Engineer: The target is a glycosyltransferase family 2 protein from unclassified Leptolyngbyaceae, possibly a single domain of it.

Target sequence: MINSLAVIVPVYGCERFIQKTLESIESSIDFFYQNYSNSAAISAEIVIVNDASPDNVEGVVDEFIQLKSSYKSIYKVVSHSKSLGAGAARNIGVKLSTGEILFFCDGDDLFLKEHIYVCYKALSREIPIQPEVTSINSIAVVKTKTKI

Starting minibinder: GLKETIIRLLDAILKMLEKYEKRGYKIKNIKIPVYYFDEKGDLKRITYKAKNLKELREKIEKLKQ

Structure prediction before any mutation:
């Protein structure tokens, strides 16, 4: 049975957008907990990987978590000493996460409110008795970029 | 398998976007990155792009082959 999710957020050069990005992720988590059956037993975490950003993205993230977030306790934040690239940052986020279903959101992008709910539901419909369940735990889930 | 899981995921996202269109929103320039782990355990990405919902639906149908 799948009972955990993580949102992995690589950040680089996105100080102007990251607050909106995190707000959208938290709204999607809110919608998930409001609408998904038995979601109270499902843990969520947000893993931010600062890939040695040249701007003040670290300060914006810290301020958001401390002063604005409704989910302060589920954040994990790590910073690189030098930039390794977005792919490496995602891999580090995967390693730090404990979520069975993974979501990826760049620090300058947005989740639609329903995104986590829709994707978690689609990925968790498997019958959990066989080894195939463990491979589902490895499948990452998308962001959607749309103009509304 | 992986292909079937991706199709299930893309179809769920399509249905979500169709609800927005029904409410009067115009959905354009869709970009859906799908992340998965290959047989070696390496993180891979396939990005599905579509100009609109009609094109997205057509791409999903092609995946069903």
């Amino acid at each position: 049975m799948i009972n955990s999710l993580a949102v992995i957020v690589p950040v680089y050069g996105c100080e102007r957008f990251i607050q909106k990005t995190l707000e959208s992720i938290e709204s999607s988590i809110d919608f998930f907990y409001q609408n998904y059956s038995n979601s109270a037993a499902i843990s969520a975490e947000i893993v931010i990987v600062n890939d040695a950003s040249p701007d003040n993205v670290e300060g914006v993230v810290d301020e958001f978590i401390q002063l604005k977030s409704s989910y302060k306790s589920i954040y994990k934040v790590v910073s690189h000493s030098k930039s390794l690239g977005a792919g490496a940052a995602r891999n580090i986020g995967v390693k730090l996460s404990t979520g069975e279903i993974l979501f990826f959101c760049d620090g300058d992008d947005l989740f639609l409110k329903e995104h986590i709910y829709v994707c978690y539901k689609a990925l968790s419909r498997e019958i959990p008795i066989q080894p195939e369940v463990t491979s589902i735990n490895s499948i990452a889930v998308v962001k959607t970029k749309t103009k509304i | 398998g992986l292909k079937e899981t991706i199709i299930r995921l893309l179809d769920a996202i399509l249905k979500m976007l169709e609800k927005y269109e029904k409410r009067g929103y115009k959905i354009k320039n869709i970009k859906i990155p799908v992340y998965y782990f290959d047989e070696k355990g390496d993180l891979k990405r396939i990005t599905y792009k579509a100009k609109n919902l009609k094109e997205l639906r057509e791409k999903i149908e092609k995946l069903k082959q």

Analyst: All structures and binding effects here come from prediction rather than measurement.

Engineer: Does M16F together with K26I improve recognition of the target?

Analyst: No, predicted recognition worsens. On the binder's first helix, Phe16 meets the same target residues as methionine: Leu112, Glu114 and Val118. Loop position 26 only grazes target Lys147 either way. The binder repositions, perhaps to accommodate the rigid ring, but neither mutation can be singled out. The starting design remains the incumbent.

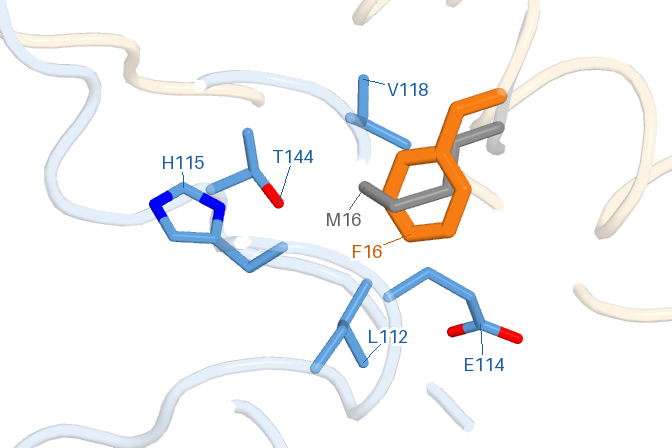
M16F near target Leu112, Glu114 and Val118, with the old side chain gray, the new one orange and target residues blue. Dashes in these pictures mark polar contacts in a single prediction; only those that persist from model to model count as bonds in the text.

Engineer: How does binding shift, if at all, with L9E?

Analyst: It shifts downward in the prediction. The binder's helical Leu9 rests against target Cys119 and Val141, whereas glutamate lies against Leu123, Ala140 and Val142. A charge probably sits poorly in such nonpolar surroundings. A new salt bridge from binder Arg23 to target Glu114 doesn't rescue it.

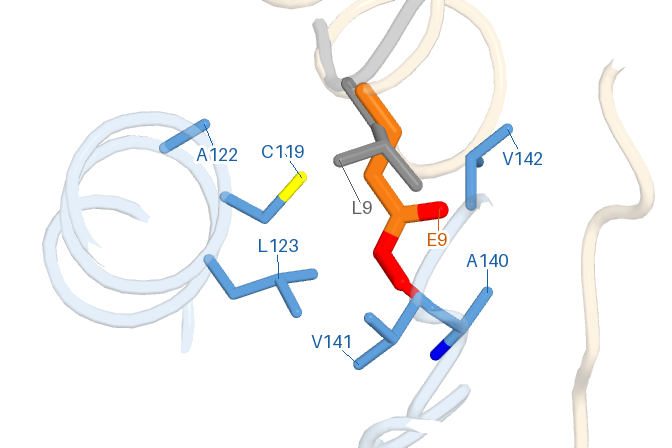
L9E among target Cys119, Leu123, Ala140, Val141 and Val142.

Engineer: Does L9I make the binder bind better?

Analyst: No, predicted binding stays about the same. The binder settles differently, with Ile9 against target Leu123 and Val142. Isoleucine also gives up leucine's original partners, which suggests that glutamate's trouble is its charge. Leucine stays.

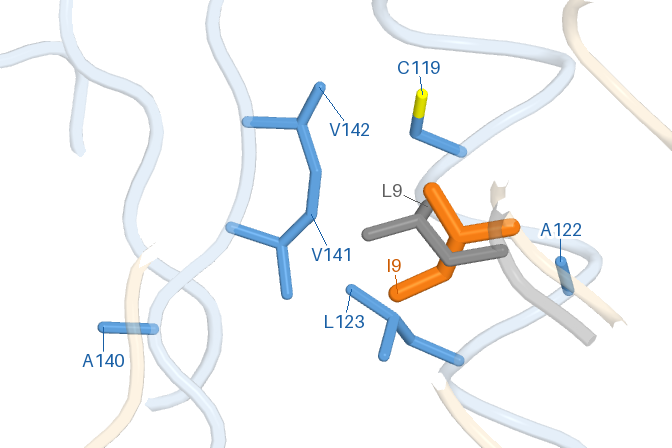
L9I among target Cys119, Leu123, Val141 and Val142.

Engineer: Y35F: gain, loss or wash?

Analyst: A predicted wash, so it isn't adopted. On the binder's first strand, Phe35 loses tyrosine's hydrogen bond to target Arg90 but still lies against Arg90, Phe104 and Ala140, keeping the backbone bond to Ala140. Binder Phe37 adds a backbone bond to target Ser138. The hydroxyl looks dispensable, though that new bond may compensate.

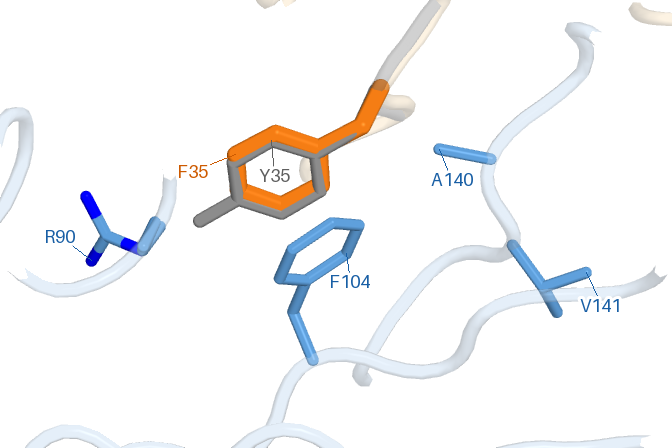
Y35F beside target Arg90, Phe104 and Ala140.

Engineer: What effect does Y36M have on recognition?

Analyst: Computed recognition looks essentially the same. This binder strand position trades a glancing contact with target Ala140 for one with Ser138, so it probably contributes little. Binder Arg8 also comes to rest against target Arg125, without evident benefit.

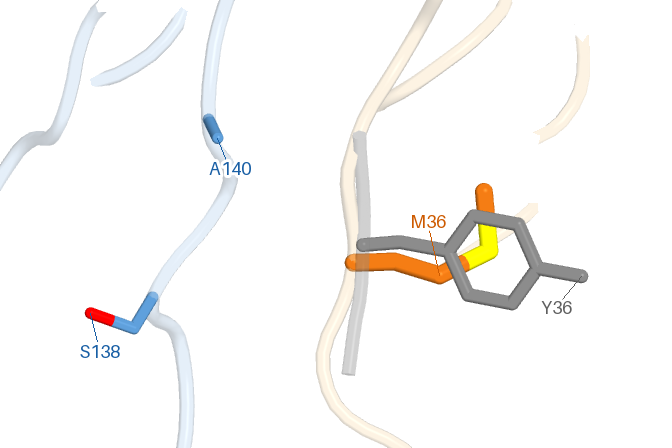
Y36M near target Ser138 and Ala140.

Engineer: Would Y36V be worth keeping for binding purposes?

Analyst: Not especially; predicted binding barely changes. Valine suits a strand, but here it makes no lasting contact with the target. Losing tyrosine's brush with target Ala140 seems to cost nothing, and the incumbent stands.

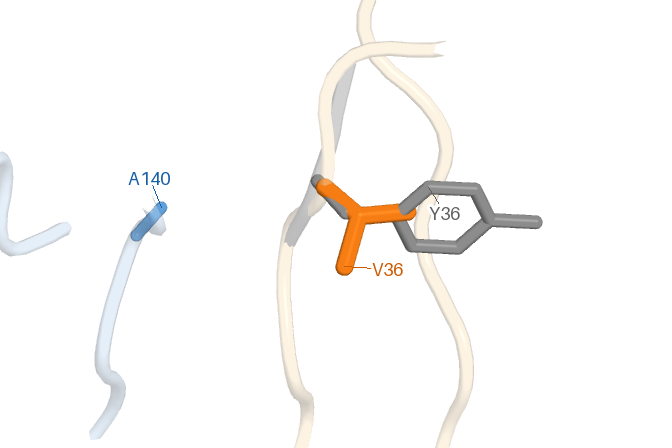
Y36V near target Ala140.

Engineer: Does L43Y confer better recognition?

Analyst: No, recognition is predicted to worsen. Leu43, on the binder's second strand, sits against target Phe104. Tyrosine instead lies along target Arg90 and Asn91 and hydrogen-bonds to the Gly87 backbone, while binder Tyr35 loses its bond to Arg90. The new polar contact apparently doesn't replace the hydrophobic one with Phe104.

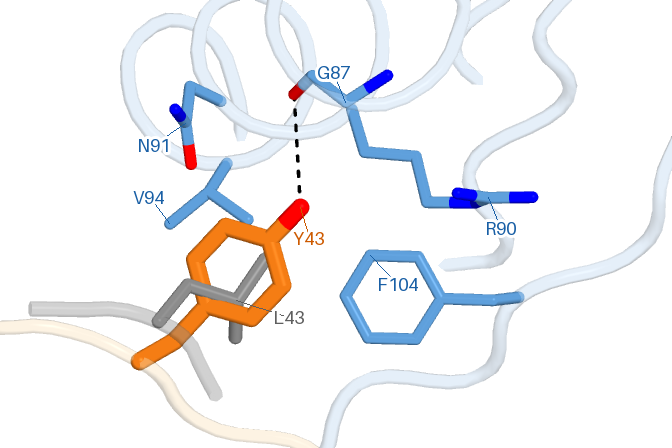
L43Y among target Gly87, Arg90, Asn91 and Phe104.

Engineer: Which way does binding move with I30L?

Analyst: In the model it hardly moves. Ile30, on the binder's first strand, only skims target Lys145 and Thr146, and leucine makes no persistent contact. There is little interaction to lose, and the mutation is dropped.

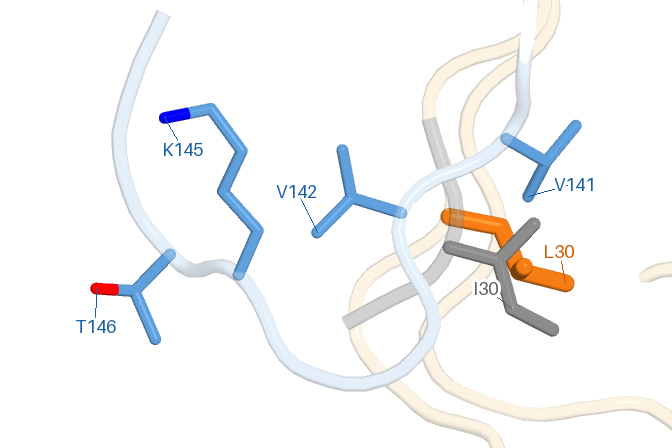
I30L near target Lys145 and Thr146.

Engineer: Do Y25L and V34P together make it bind better?

Analyst: No, it is predicted to bind worse. Binder loop position 25 leaves target Ile148 for Thr146. Strand position 34 moves its faint contacts from target Ala140 and Val142 to Ser138 and Ile139, and the binder sits differently. Proline lacks a backbone NH and may distort the strand, though this round can't separate the two mutations.

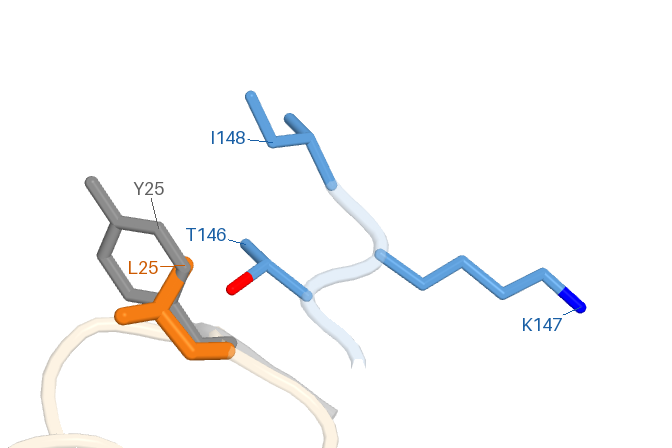
Y25L near target Thr146, Lys147 and Ile148.

Engineer: Y25M with L43V: gain, loss or wash?

Analyst: Wash, as computed, so neither is kept. Binder Met25 leaves target Ile148 for Thr144. Binder Val43 retains target Phe104 and adds a backbone hydrogen bond to Asn91. Binder Tyr20 loses its packing with target Glu114, and binder Tyr35 its bond to Arg90. Since that bond also disappears here, leaving Phe104 seems the likelier explanation for L43Y.

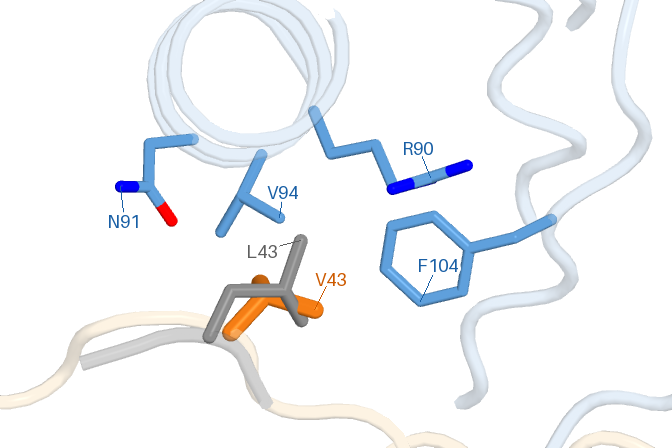
L43V among target Arg90, Asn91, Val94 and Phe104.

Engineer: How do F37D and L43A affect recognition?

Analyst: Predicted recognition suffers badly. Phe37, on the binder's first strand, covers target Val94 and Leu102, whereas aspartate merely brushes Asn137. Binder Ala43 no longer holds target Phe104, and the binder changes position. Stripping both side chains from this hydrophobic patch probably removes an anchor, though their separate shares are unknown.

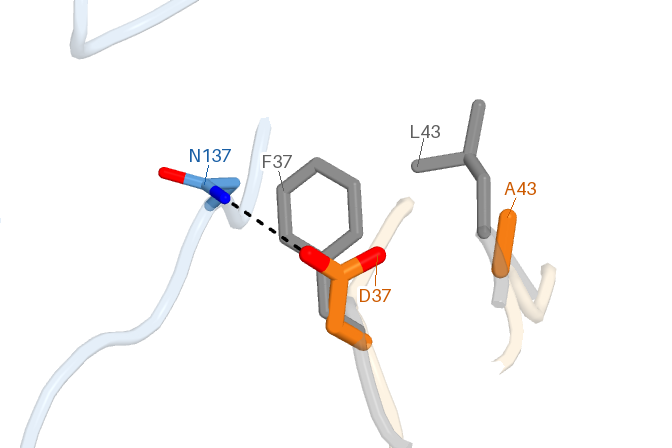
F37D and L43A with target Asn137, the old binder overlaid on the new pose.

Engineer: Would I13V plus Y20N be worth adopting?

Analyst: Not especially; modelled binding is nearly unchanged. Both shrink side chains on the binder's first helix. Ile13 presses against target Cys119, while valine only grazes it and Val118. Asn20 gives up tyrosine's hydrogen bond to target Glu114 and its packing with Glu114 and Ile148, just skimming Leu112 and Glu114. Binder Arg23 gains a salt bridge to Glu114, which may offset the losses.

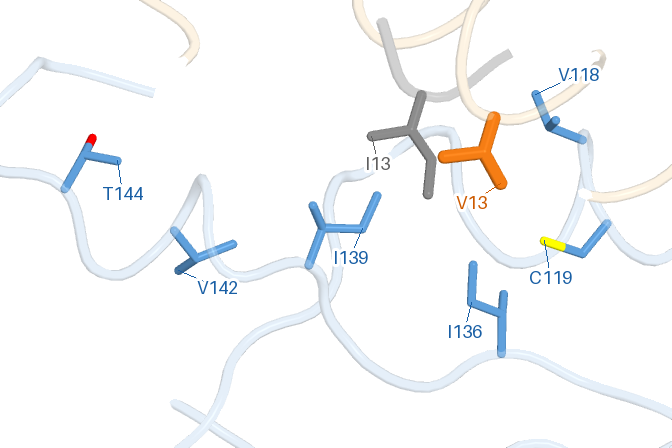
I13V near target Val118, Cys119 and Val142.

Engineer: Does K26R improve recognition?

Analyst: No; predicted recognition is essentially unaffected. Arginine preserves the positive charge in this binder loop and adds only a slight touch of target Ile148 to the existing one with Lys147. The incumbent is still the starting design.

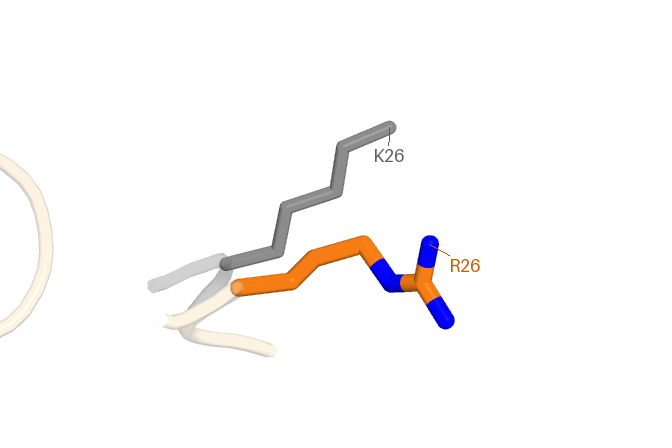
K26R, with no target residue close enough to draw.

Engineer: How does binding shift with K28E and N29D?

Analyst: It shifts upward in the prediction, making this the new incumbent. On the binder's first strand, Lys28 only brushes target Lys145, Thr146 and Lys147, while Glu28 forms a backbone hydrogen bond with Lys147. Asp29 lightly touches both lysines, where asparagine reaches only Lys145. Binder Tyr35 and Phe37 also gain contact with target Val141 and Asn137, respectively. Negative charge plausibly complements these lysines, but the credit belongs to the pair.

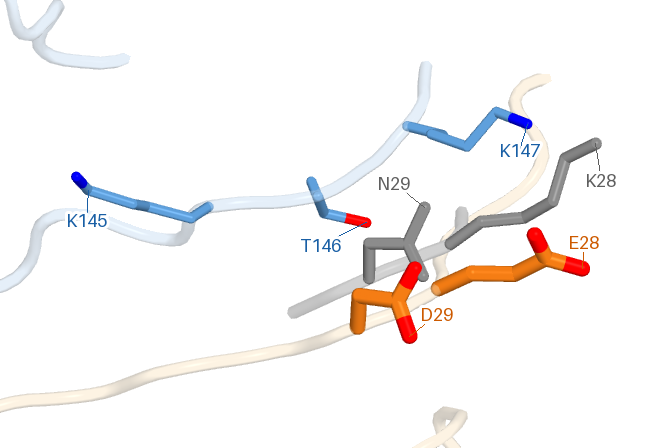
K28E and N29D beside target Lys145, Thr146 and Lys147.

Engineer: Does adding P33T make it bind better?

Analyst: Yes, predicted binding goes up, and Thr33 joins Glu28 and Asp29 in the incumbent. The contacts don't explain it: binder Pro33 rests against target Val141, which threonine scarcely reaches. One possibility is that threonine, with its backbone NH and preference for strands, helps the binder's first strand hold its shape.

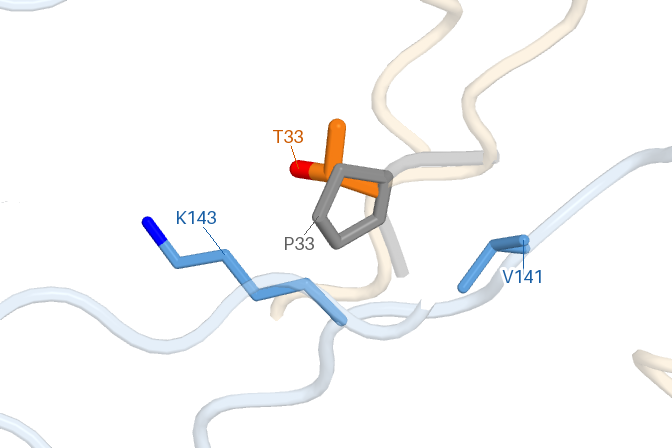
P33T near target Val141 and Lys143.

Engineer: L17Y with D29N: gain, loss or wash?

Analyst: A wash in the model, so the incumbent stays. On the binder's helix, Tyr17 firms up leucine's faint contact with target Leu112. Binder Asn29 loses aspartate's light touch on target Lys145, and the incumbent's salt bridge from Glu28 to target Lys147 disappears. These effects may cancel, or each may be small.

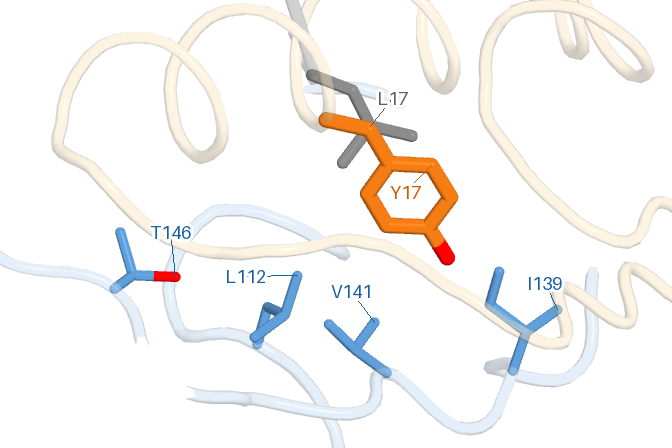
L17Y near target Leu112, Ile139, Val141 and Thr146.

Engineer: What does R45N do to recognition?

Analyst: Predicted recognition looks much the same. Arg45, on the binder's second strand, lies near the equally positive target Arg90, while asparagine makes no stable contact. Removing the like charge brings no evident gain, so any repulsion is probably mild. Arginine stays.

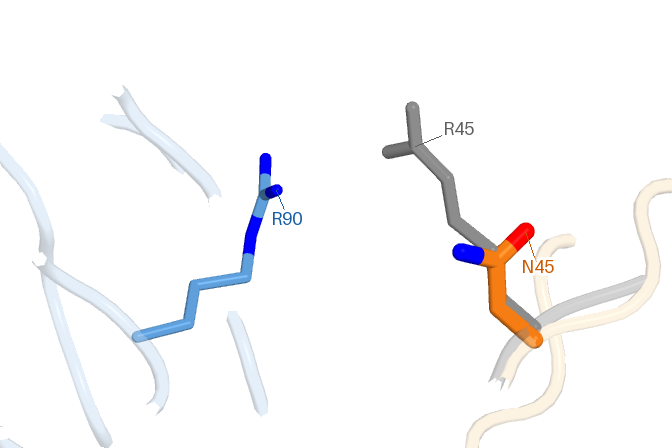
R45N near target Arg90.

Engineer: Would R8F be worth keeping?

Analyst: No, predicted binding declines with it. The binder's helical Arg8 hydrogen-bonds to the backbone of target Ala122. Phenylalanine leans against that residue but cannot donate the bond, and the binder moves. The polar contact may help hold the helix in place.

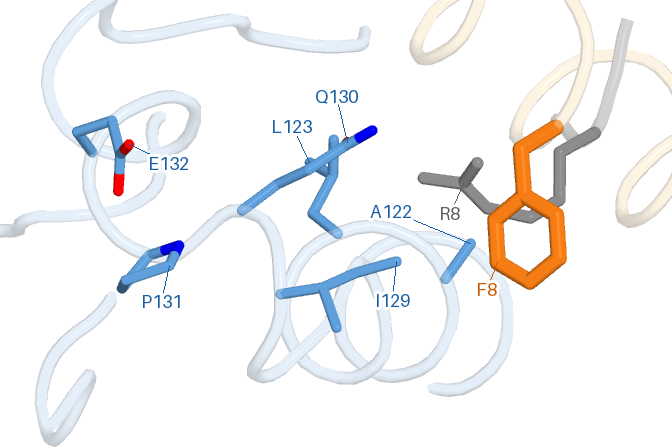
R8F near target Ala122, Leu123 and Glu132.

Engineer: Do Y20K and F37Y together improve recognition?

Analyst: No, computed recognition worsens. Binder Lys20 keeps contact with target Leu112 and replaces tyrosine's hydrogen bond to Glu114 with a salt bridge. Binder Tyr37 leaves target Val94 and Leu102 for Asn137. Its hydroxyl may be unwelcome on that nonpolar patch, which would fit the loss with F37D and L43A, but neither round isolates position 37.

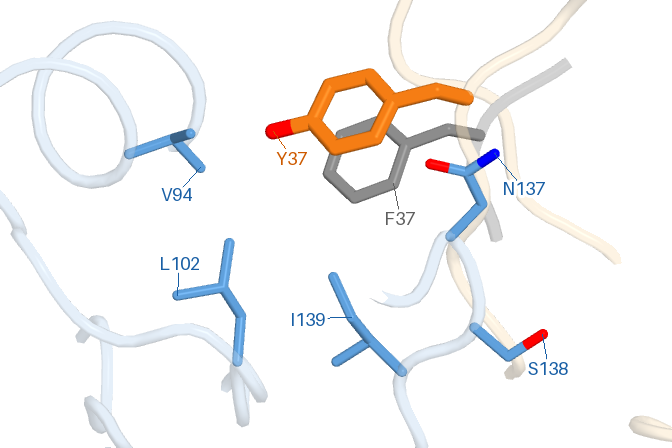
F37Y near target Val94, Leu102 and Asn137.

Engineer: Which design is best overall?

Analyst: The one carrying K28E, N29D and P33T. It is predicted to bind far better than the start, with a confidently modelled interface.

Final sequence: GLKETIIRLLDAILKMLEKYEKRGYKIEDIKITVYYFDEKGDLKRITYKAKNLKELREKIEKLKQ

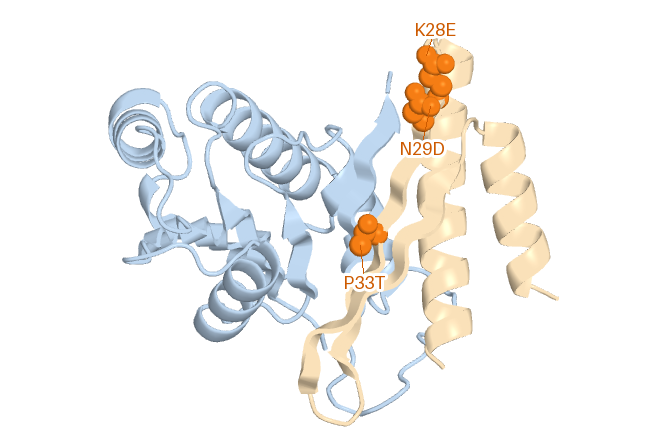
The final complex, with the target pale blue, the binder pale orange and side chains that differ from the start as orange spheres.

Engineer: What does this target want from a binder?

Analyst: The predictions favor hydrophobic cover in two regions. From the binder's helix, Leu9 meets target Cys119 and Leu123, Ile13 meets Cys119 and Val142, and Met16 meets Leu112, Glu114 and Val118. From its strands, Phe37 covers target Val94 and Leu102, while Leu43 and Tyr35 meet Phe104. Isoleucine is tolerated at 9 and phenylalanine at 35, as is valine at 13 or 43 within the pairs tried.

Around these, the predictions favor a hydrogen-bond donor at binder position 8 for the target's Ala122 backbone, acidic residues at 28 and 29 near target Lys145 and Lys147, and threonine over proline at 33. Binder Tyr20 bonds to target Glu114 and Tyr25 rests on Ile148, though both look replaceable in some combinations. Binder positions 26, 30, 36 and 45 seem indifferent to the single mutations tried.

They argue against glutamate at binder position 9, phenylalanine at 8 and tyrosine at 43. From paired mutations, and so less certainly, they also discourage phenylalanine at 16, proline at 34, alanine at 43 and polar groups at 37.